# Minibinder variants against AP complex subunit sigma

Target, AP complex subunit sigma from Mesangiospermae: MTIRFVLFVNKQGQTRLAQYYEHLSLDERRALEGEIVRKCLARTDQQCSFVEHRNYKVVYRRYASLFFLVGVDNDENELAILEFIHLLVETMDRHFGNVCELDIMFHLEKVHFMLEEMVMNGCIVETSKQNILAPIQLMEKTS

Starting minibinder, 80 residues: GPERALRRLMRAARRLLRLIQEAAKGPVTARQRRQLRRGDRRAERALDRFDRALGDDDSYAGVYVMVLVIFARYQRIMAQ

Computed backbone of the complex, before any changes:
């Protein structure tokens, strides 16, 4: 399974979180994101689906007006990528625990740390929420 | 700036989260489903206003992760 990028975008096509596993210039990233988001927004009645784009497959899941997009090689199984998206979201959910706190500051670096534990060289190498979170929880303990 | 829109979003998100937590205590009633849908629509509108106020500013990325988690919980309870 080769993941090329993970994006989190709003319905206007603005990227709010991005992790690329291949090098793209800023202009290349903006063009790619604009094209992919336009294709995904055309399918707005679906909570999840996939689109093909050039030599990529983009699997997405919608959370209200927010879209989580994962770009992978065309030969990847879409259901496995949807499971990856669920795992990441559930791992974030476990980390937050109680999200009612007024002063919650979730650093984007924590999401990147989760992705670094889950994905190595575009390959998924860790699927245990506990193992993904253990390094992050240790860092918070020693801070 | 975006600070007023953020306060409104956080208020709407907390209200939705409380509705989710209460509904999770038992079978979700028809009244609770209506409350959850209204709460979701309010939170979505507040997010849209925050997005417009924020523009290209990326200093609030953590807010989006928190809001994502709340919307994911909403989808889960509504699927029951």
């Amino acid at each position: 399974m080769t993941i090329r990028f993970v994006l989190f975008v709003n319905k206007q096509g603005q990227t709010r979180l991005a992790q690329y596993y291949e090098h793209l210039s800023l202009d290349e990233r903006r063009a790619l994101e604009g094209e992919i988001v336009r294709k995904c927004l055309a399918r707005t009645d679906q909570q999840c689906s996939f689109v093909e784009h050039r030599n990529y497959k983009v699997v997405y899941r919608r959370y209200a007006s927010l879209f989580f997009l994962v770009g992978v090689d065309n030969d990847e199984n879409e259901l496995a990528i949807l499971e990856f998206i669920h795992l990441l979201v559930e791992t974030m959910d476990r980390h937050f625990g109680n999200v009612c706190e007024l002063d919650i500051m979730f650093h984007l670096e924590k999401v990147h740390f989760m992705l670094e534990e889950m994905v190595m060289n575009g390959c998924i190498v860790e699927t245990s929420k506990q193992n993904i979170l253990a390094p992050i929880q240790l860092m918070e303990k020693t801070s | 700036g975006p600070e007023r829109a953020l306060r409104r979003l956080m208020r709407a998100a907390r209200r939705l989260l409380r509705l989710i937590q209460e509904a999770a205590k038992g079978p979700v009633t028809a009244r609770q489903r209506r409350q959850l849908r209204r709460g979701d629509r309010r939170a979505e509108r507040a997010l849209d206003r925050f997005d417009r106020a924020l523009g290209d500013d990326d200093s609030y990325a953590g807010v989006y992760v928190m809001v994502l988690v709340i919307f994911a919980r909403y989808q889960r309870i509504m699927a029951q």

The site was a largely hydrophobic surface formed by target strand residues F8, Y63, L66 and F68 and helix residues M92 and F96. Around it lay the target's charged R16 and D93 and a loop containing L102 to F106. Binder helix 3 covered this surface, helix 2 lay by target N10, A64 and L66, and helix 1 reached target L102.

None of these binders was made or assayed, so all structures and binding effects are predictions. Each step was compared with its parent, the best design up to that point.

Step 1. The swap was Q to M at position 21, and predicted affinity was flat. Neither side chain made steady contact with the target from this helix 1 position, which probably explains the indifference. The parent was retained.

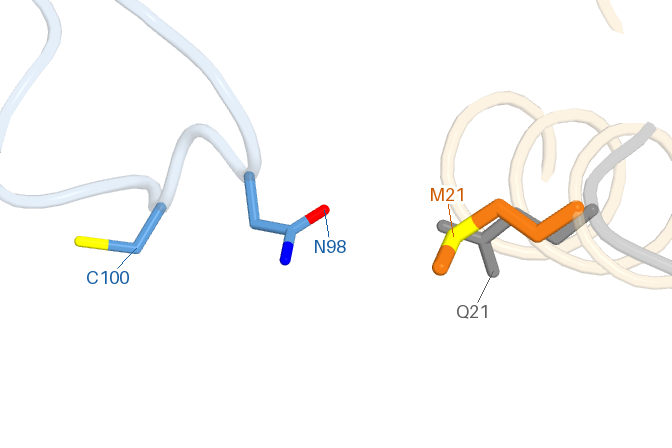
Q to M at position 21, with the old side chain gray, the new one orange, and target N98 and C100 blue. Throughout, dashed lines are the polar contacts of just the one model drawn; the text goes by what most predictions agree on, which may be fewer bonds.

Step 2. Versus the parent, D to R at position 57 with V to L at position 69 was predicted to bind about equally well. In the binder's loop, R57 gained a backbone hydrogen bond to target R16. On helix 3, L69 kept valine's contacts with target M92, D93 and F96 and added V99. Contacts with target Q12, L108 and V111 were lost, perhaps offsetting the gains. Neither swap was kept.

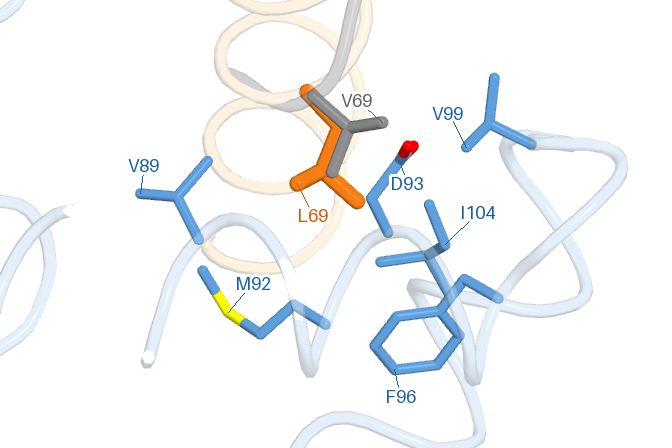
V to L at position 69, with target M92, D93, F96 and V99.

Step 3. Consider F to I at position 71, which left modelled binding about unchanged. On helix 3, isoleucine still lay against target Y63 and A64 but no longer reached L66. A smaller hydrophobic group apparently sufficed. The parent kept F71.

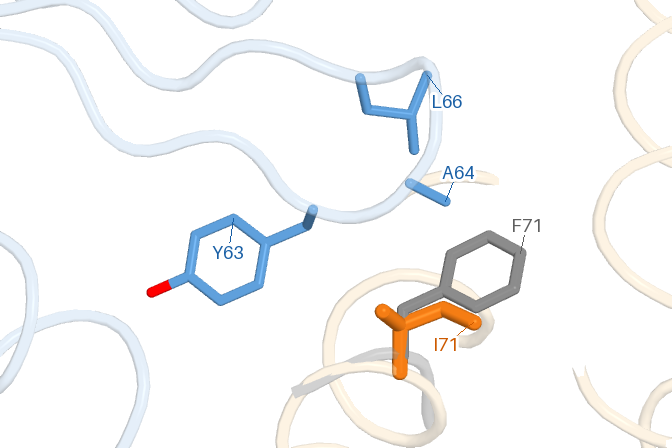
F to I at position 71, with target Y63, A64 and L66.

Step 4. For L to Q at position 17, predicted affinity was level. This helix 1 leucine had only grazed target V99 and C100, so little seemed lost when glutamine made no lasting contact. The swap was dropped.

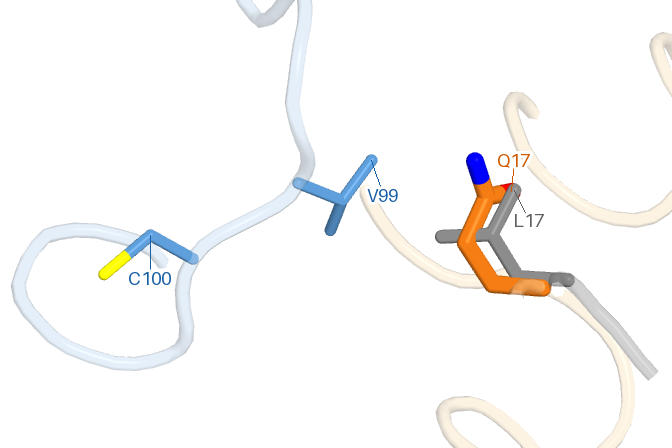
L to Q at position 17, with target V99 and C100.

Step 5. Against the parent, Y to H at position 64 was predicted to bind better. On helix 3, histidine stayed against target F8 and R16 but gave up tyrosine's L66 contact and hydrogen bond to R16. The smaller ring may have fitted more easily, though the contacts alone did not explain the gain. H64 was carried forward.

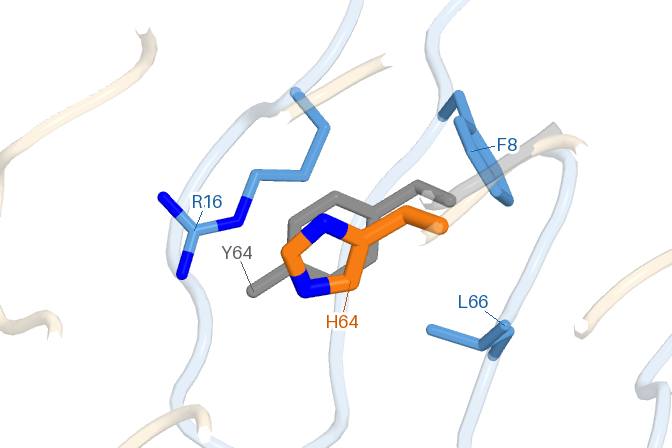
Y to H at position 64, with target F8, R16 and L66.

Step 6. Take L to F at position 68, which hurt predicted binding. This helix 3 leucine had nestled among target F8, Y63, F68 and M92. The ring added target L66 and V89 but lost target F68, while binder H64 and V65 left target F8 and F106, respectively. The extra bulk may have displaced these neighbours. Leucine stayed.

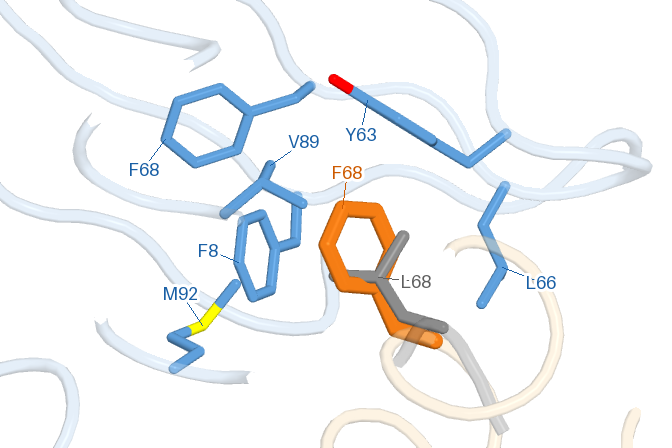
L to F at position 68, with target F8, Y63, L66, F68, V89 and M92.

Step 7. With L to G at position 68, predicted affinity went down. Glycine only brushed target F8, Y63 and L66. It probably left the hydrophobic pocket empty and may also have loosened the helix. The parent was unchanged.

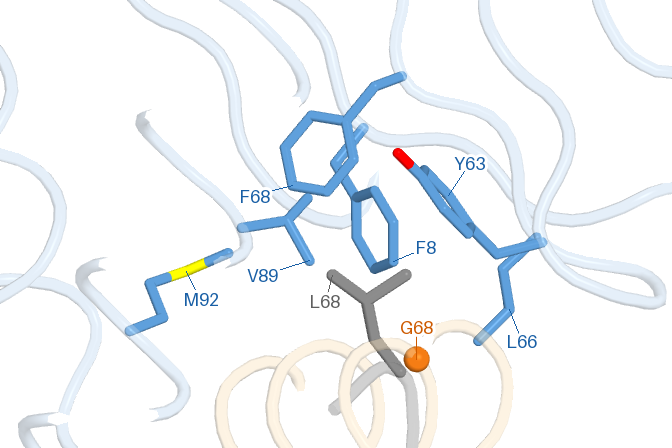
L to G at position 68, with target F8, Y63, L66 and F68.

Step 8. Relative to the parent, L to A at position 47 was expected to bind worse. Leucine on helix 2 had covered target L66, whereas alanine made no stable contact. Binder F71 also lost target L66, suggesting that the two binder side chains buried it together. L47 was retained.

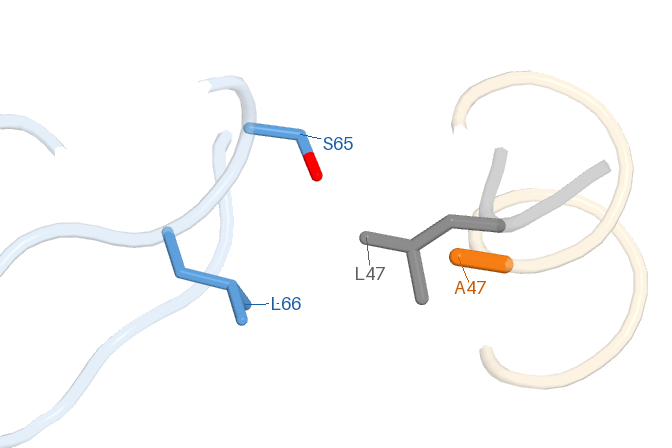
L to A at position 47, with target S65 and L66.

Step 9. Consider D to F at position 40 with V to M at position 67, which together helped predicted binding. On helix 2, F40 rested on target A64, which aspartate had hardly reached. On helix 3, M67 only skimmed target L66, as valine had. A ring plausibly suited alanine's methyl group better than a charge did, but neither swap was tried alone. Both entered the parent.

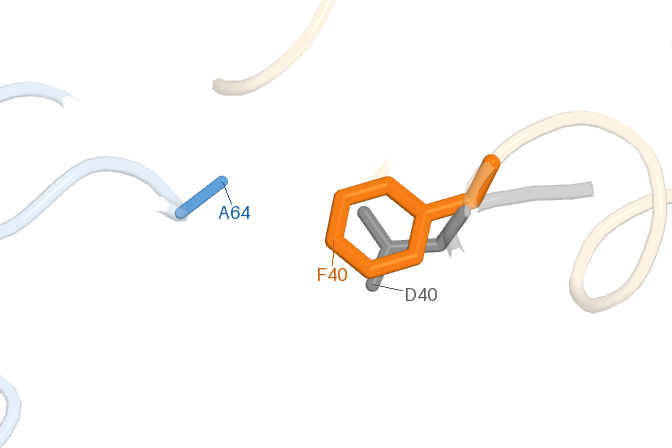
D to F at position 40, with target A64.

Step 10. The swaps were H to W at position 64 and M to Y at position 67, and predicted affinity fell sharply. W64 kept target R16 but lost F8, Y67 met target A64, and binder L47 came off target L66. Two large rings may have crowded the interface, although their effects could not be separated. Both were discarded.

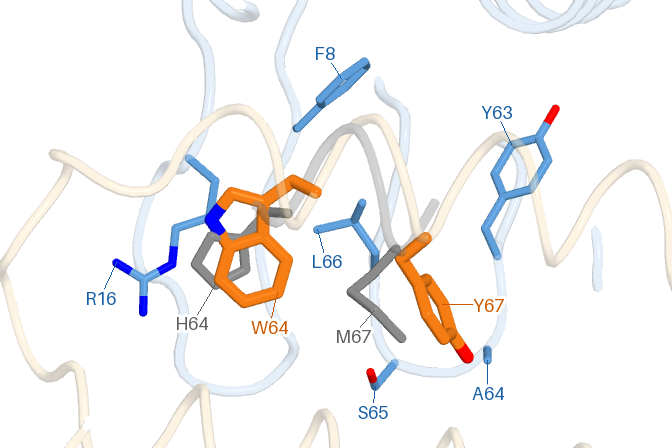
H to W at position 64 and M to Y at position 67, with target F8, R16, A64 and L66.

Step 11. Versus the parent, H to F at position 64 with L to I at position 68 was predicted to bind worse. F64 lost target F8, as tryptophan had, and I68 kept all of leucine's partners except target F68. Either lost aromatic contact could have mattered. Neither swap was kept.

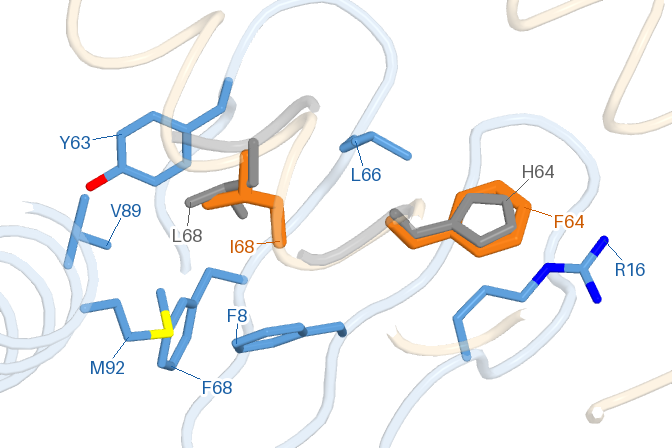
H to F at position 64 and L to I at position 68, with target F8, R16, Y63 and F68.

Step 12. Take F to T at position 71, which weakened modelled binding. Threonine held target Y63 but lost A64 and L66, and the binder shifted on the site. Since isoleucine had given up L66 without evident cost, threonine's polarity or smaller reach was the likelier cause. F71 stayed.

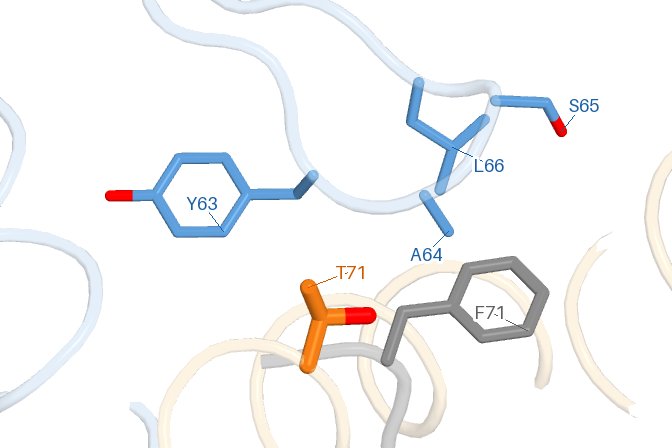
F to T at position 71, with target Y63, A64 and L66.

Step 13. For M to Q at position 10, predicted affinity went up. Methionine on helix 1 had leaned on target L102 and I104, whereas glutamine hydrogen-bonded to the L102 backbone. An amide may have suited this loop because it could satisfy an exposed backbone group. Binder Q75 also regained a hydrogen bond to target Q47. Q10 was carried forward.

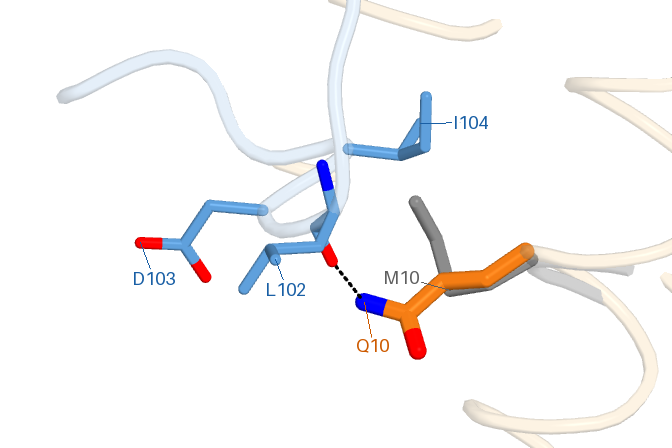
M to Q at position 10, with target L102, D103 and I104.

Step 14. Compared with the parent, G to W at position 62 was computed to bind worse. This helix 3 glycine had formed a hydrogen bond with target F106, backbone to backbone. Tryptophan touched target M105 and F106 but lost that bond, probably because its bulk held the chains apart. G62 was retained.

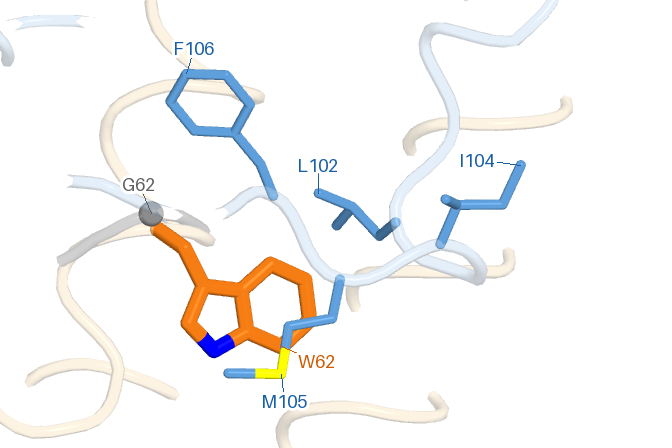
G to W at position 62, with target I104, M105 and F106.

Step 15. Consider R to L at position 73, which greatly hurt predicted binding. Arginine on helix 3 had lain against target D93 and F96 and formed a salt bridge with D93. Leucine still touched D93 but could not pair with its charge, and binder R76 lost its bridge too. Leaving that carboxylate unpaired was probably costly. R73 stayed.

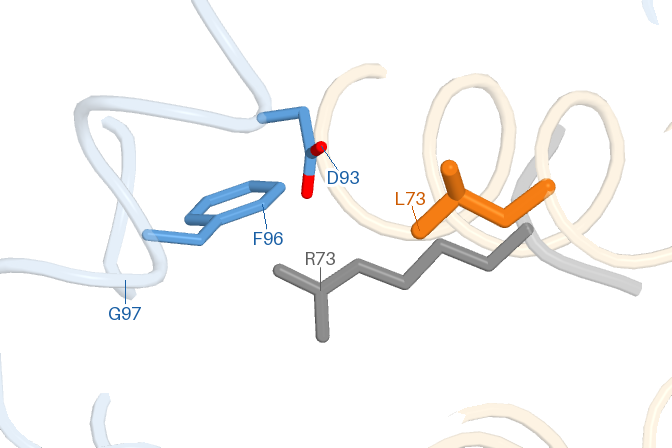
R to L at position 73, with target D93, F96 and G97.

Step 16. With L to V at position 68, predicted affinity was flat. Valine reached the same target residues as the parent's leucine: F8, Y63, L66, F68 and V89. The pocket apparently accepted a slightly shorter aliphatic group. The parent kept L68.

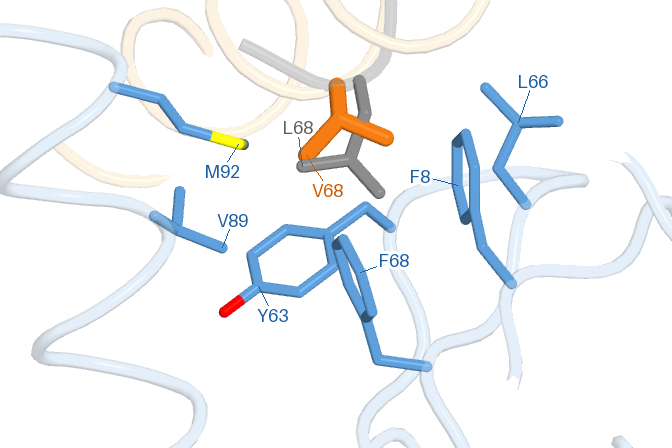
L to V at position 68, with target F8, Y63, L66, F68 and V89.

The best design came from step 13 and was predicted to bind far better than the start, from which it differed by Q10, F40, H64 and M67.

Its sequence: GPERALRRLQRAARRLLRLIQEAAKGPVTARQRRQLRRGFRRAERALDRFDRALGDDDSYAGVHVMMLVIFARYQRIMAQ

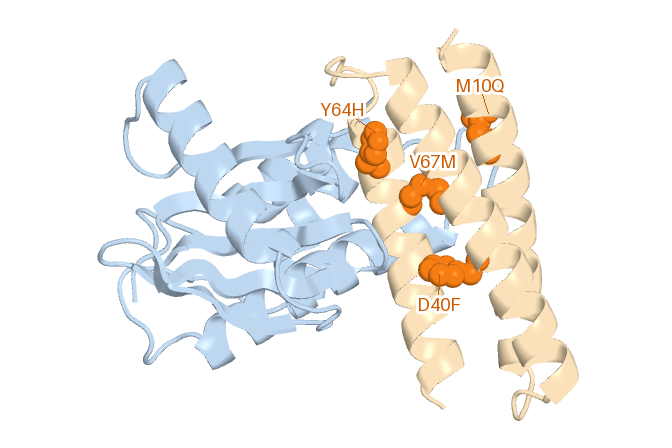
The final complex, with the target pale blue, the binder pale orange and side chains that differ from the start as orange spheres.

Overall, the predictions favored a closely fitted hydrophobic face on helix 3, supported by helix 2. Binder position 68 did best with leucine or valine, position 71 with phenylalanine or isoleucine against target Y63 and A64, and position 47 with leucine on target L66. Histidine was preferred at position 64, beside target F8 and R16, and binder F40 and M67 were favored as a pair.

Around that face, the predictions favored specific polar contacts: arginine at position 73 for target D93, glutamine at position 10 for the target L102 backbone, and glycine at position 62 for the target F106 backbone. They disfavored removing the charge at 73, cutting back to alanine at 47, glycine at 68 or threonine at 71, and adding rings at 62 or 68. Tryptophan or phenylalanine at 64 also fared poorly, though each was tried only alongside a second swap.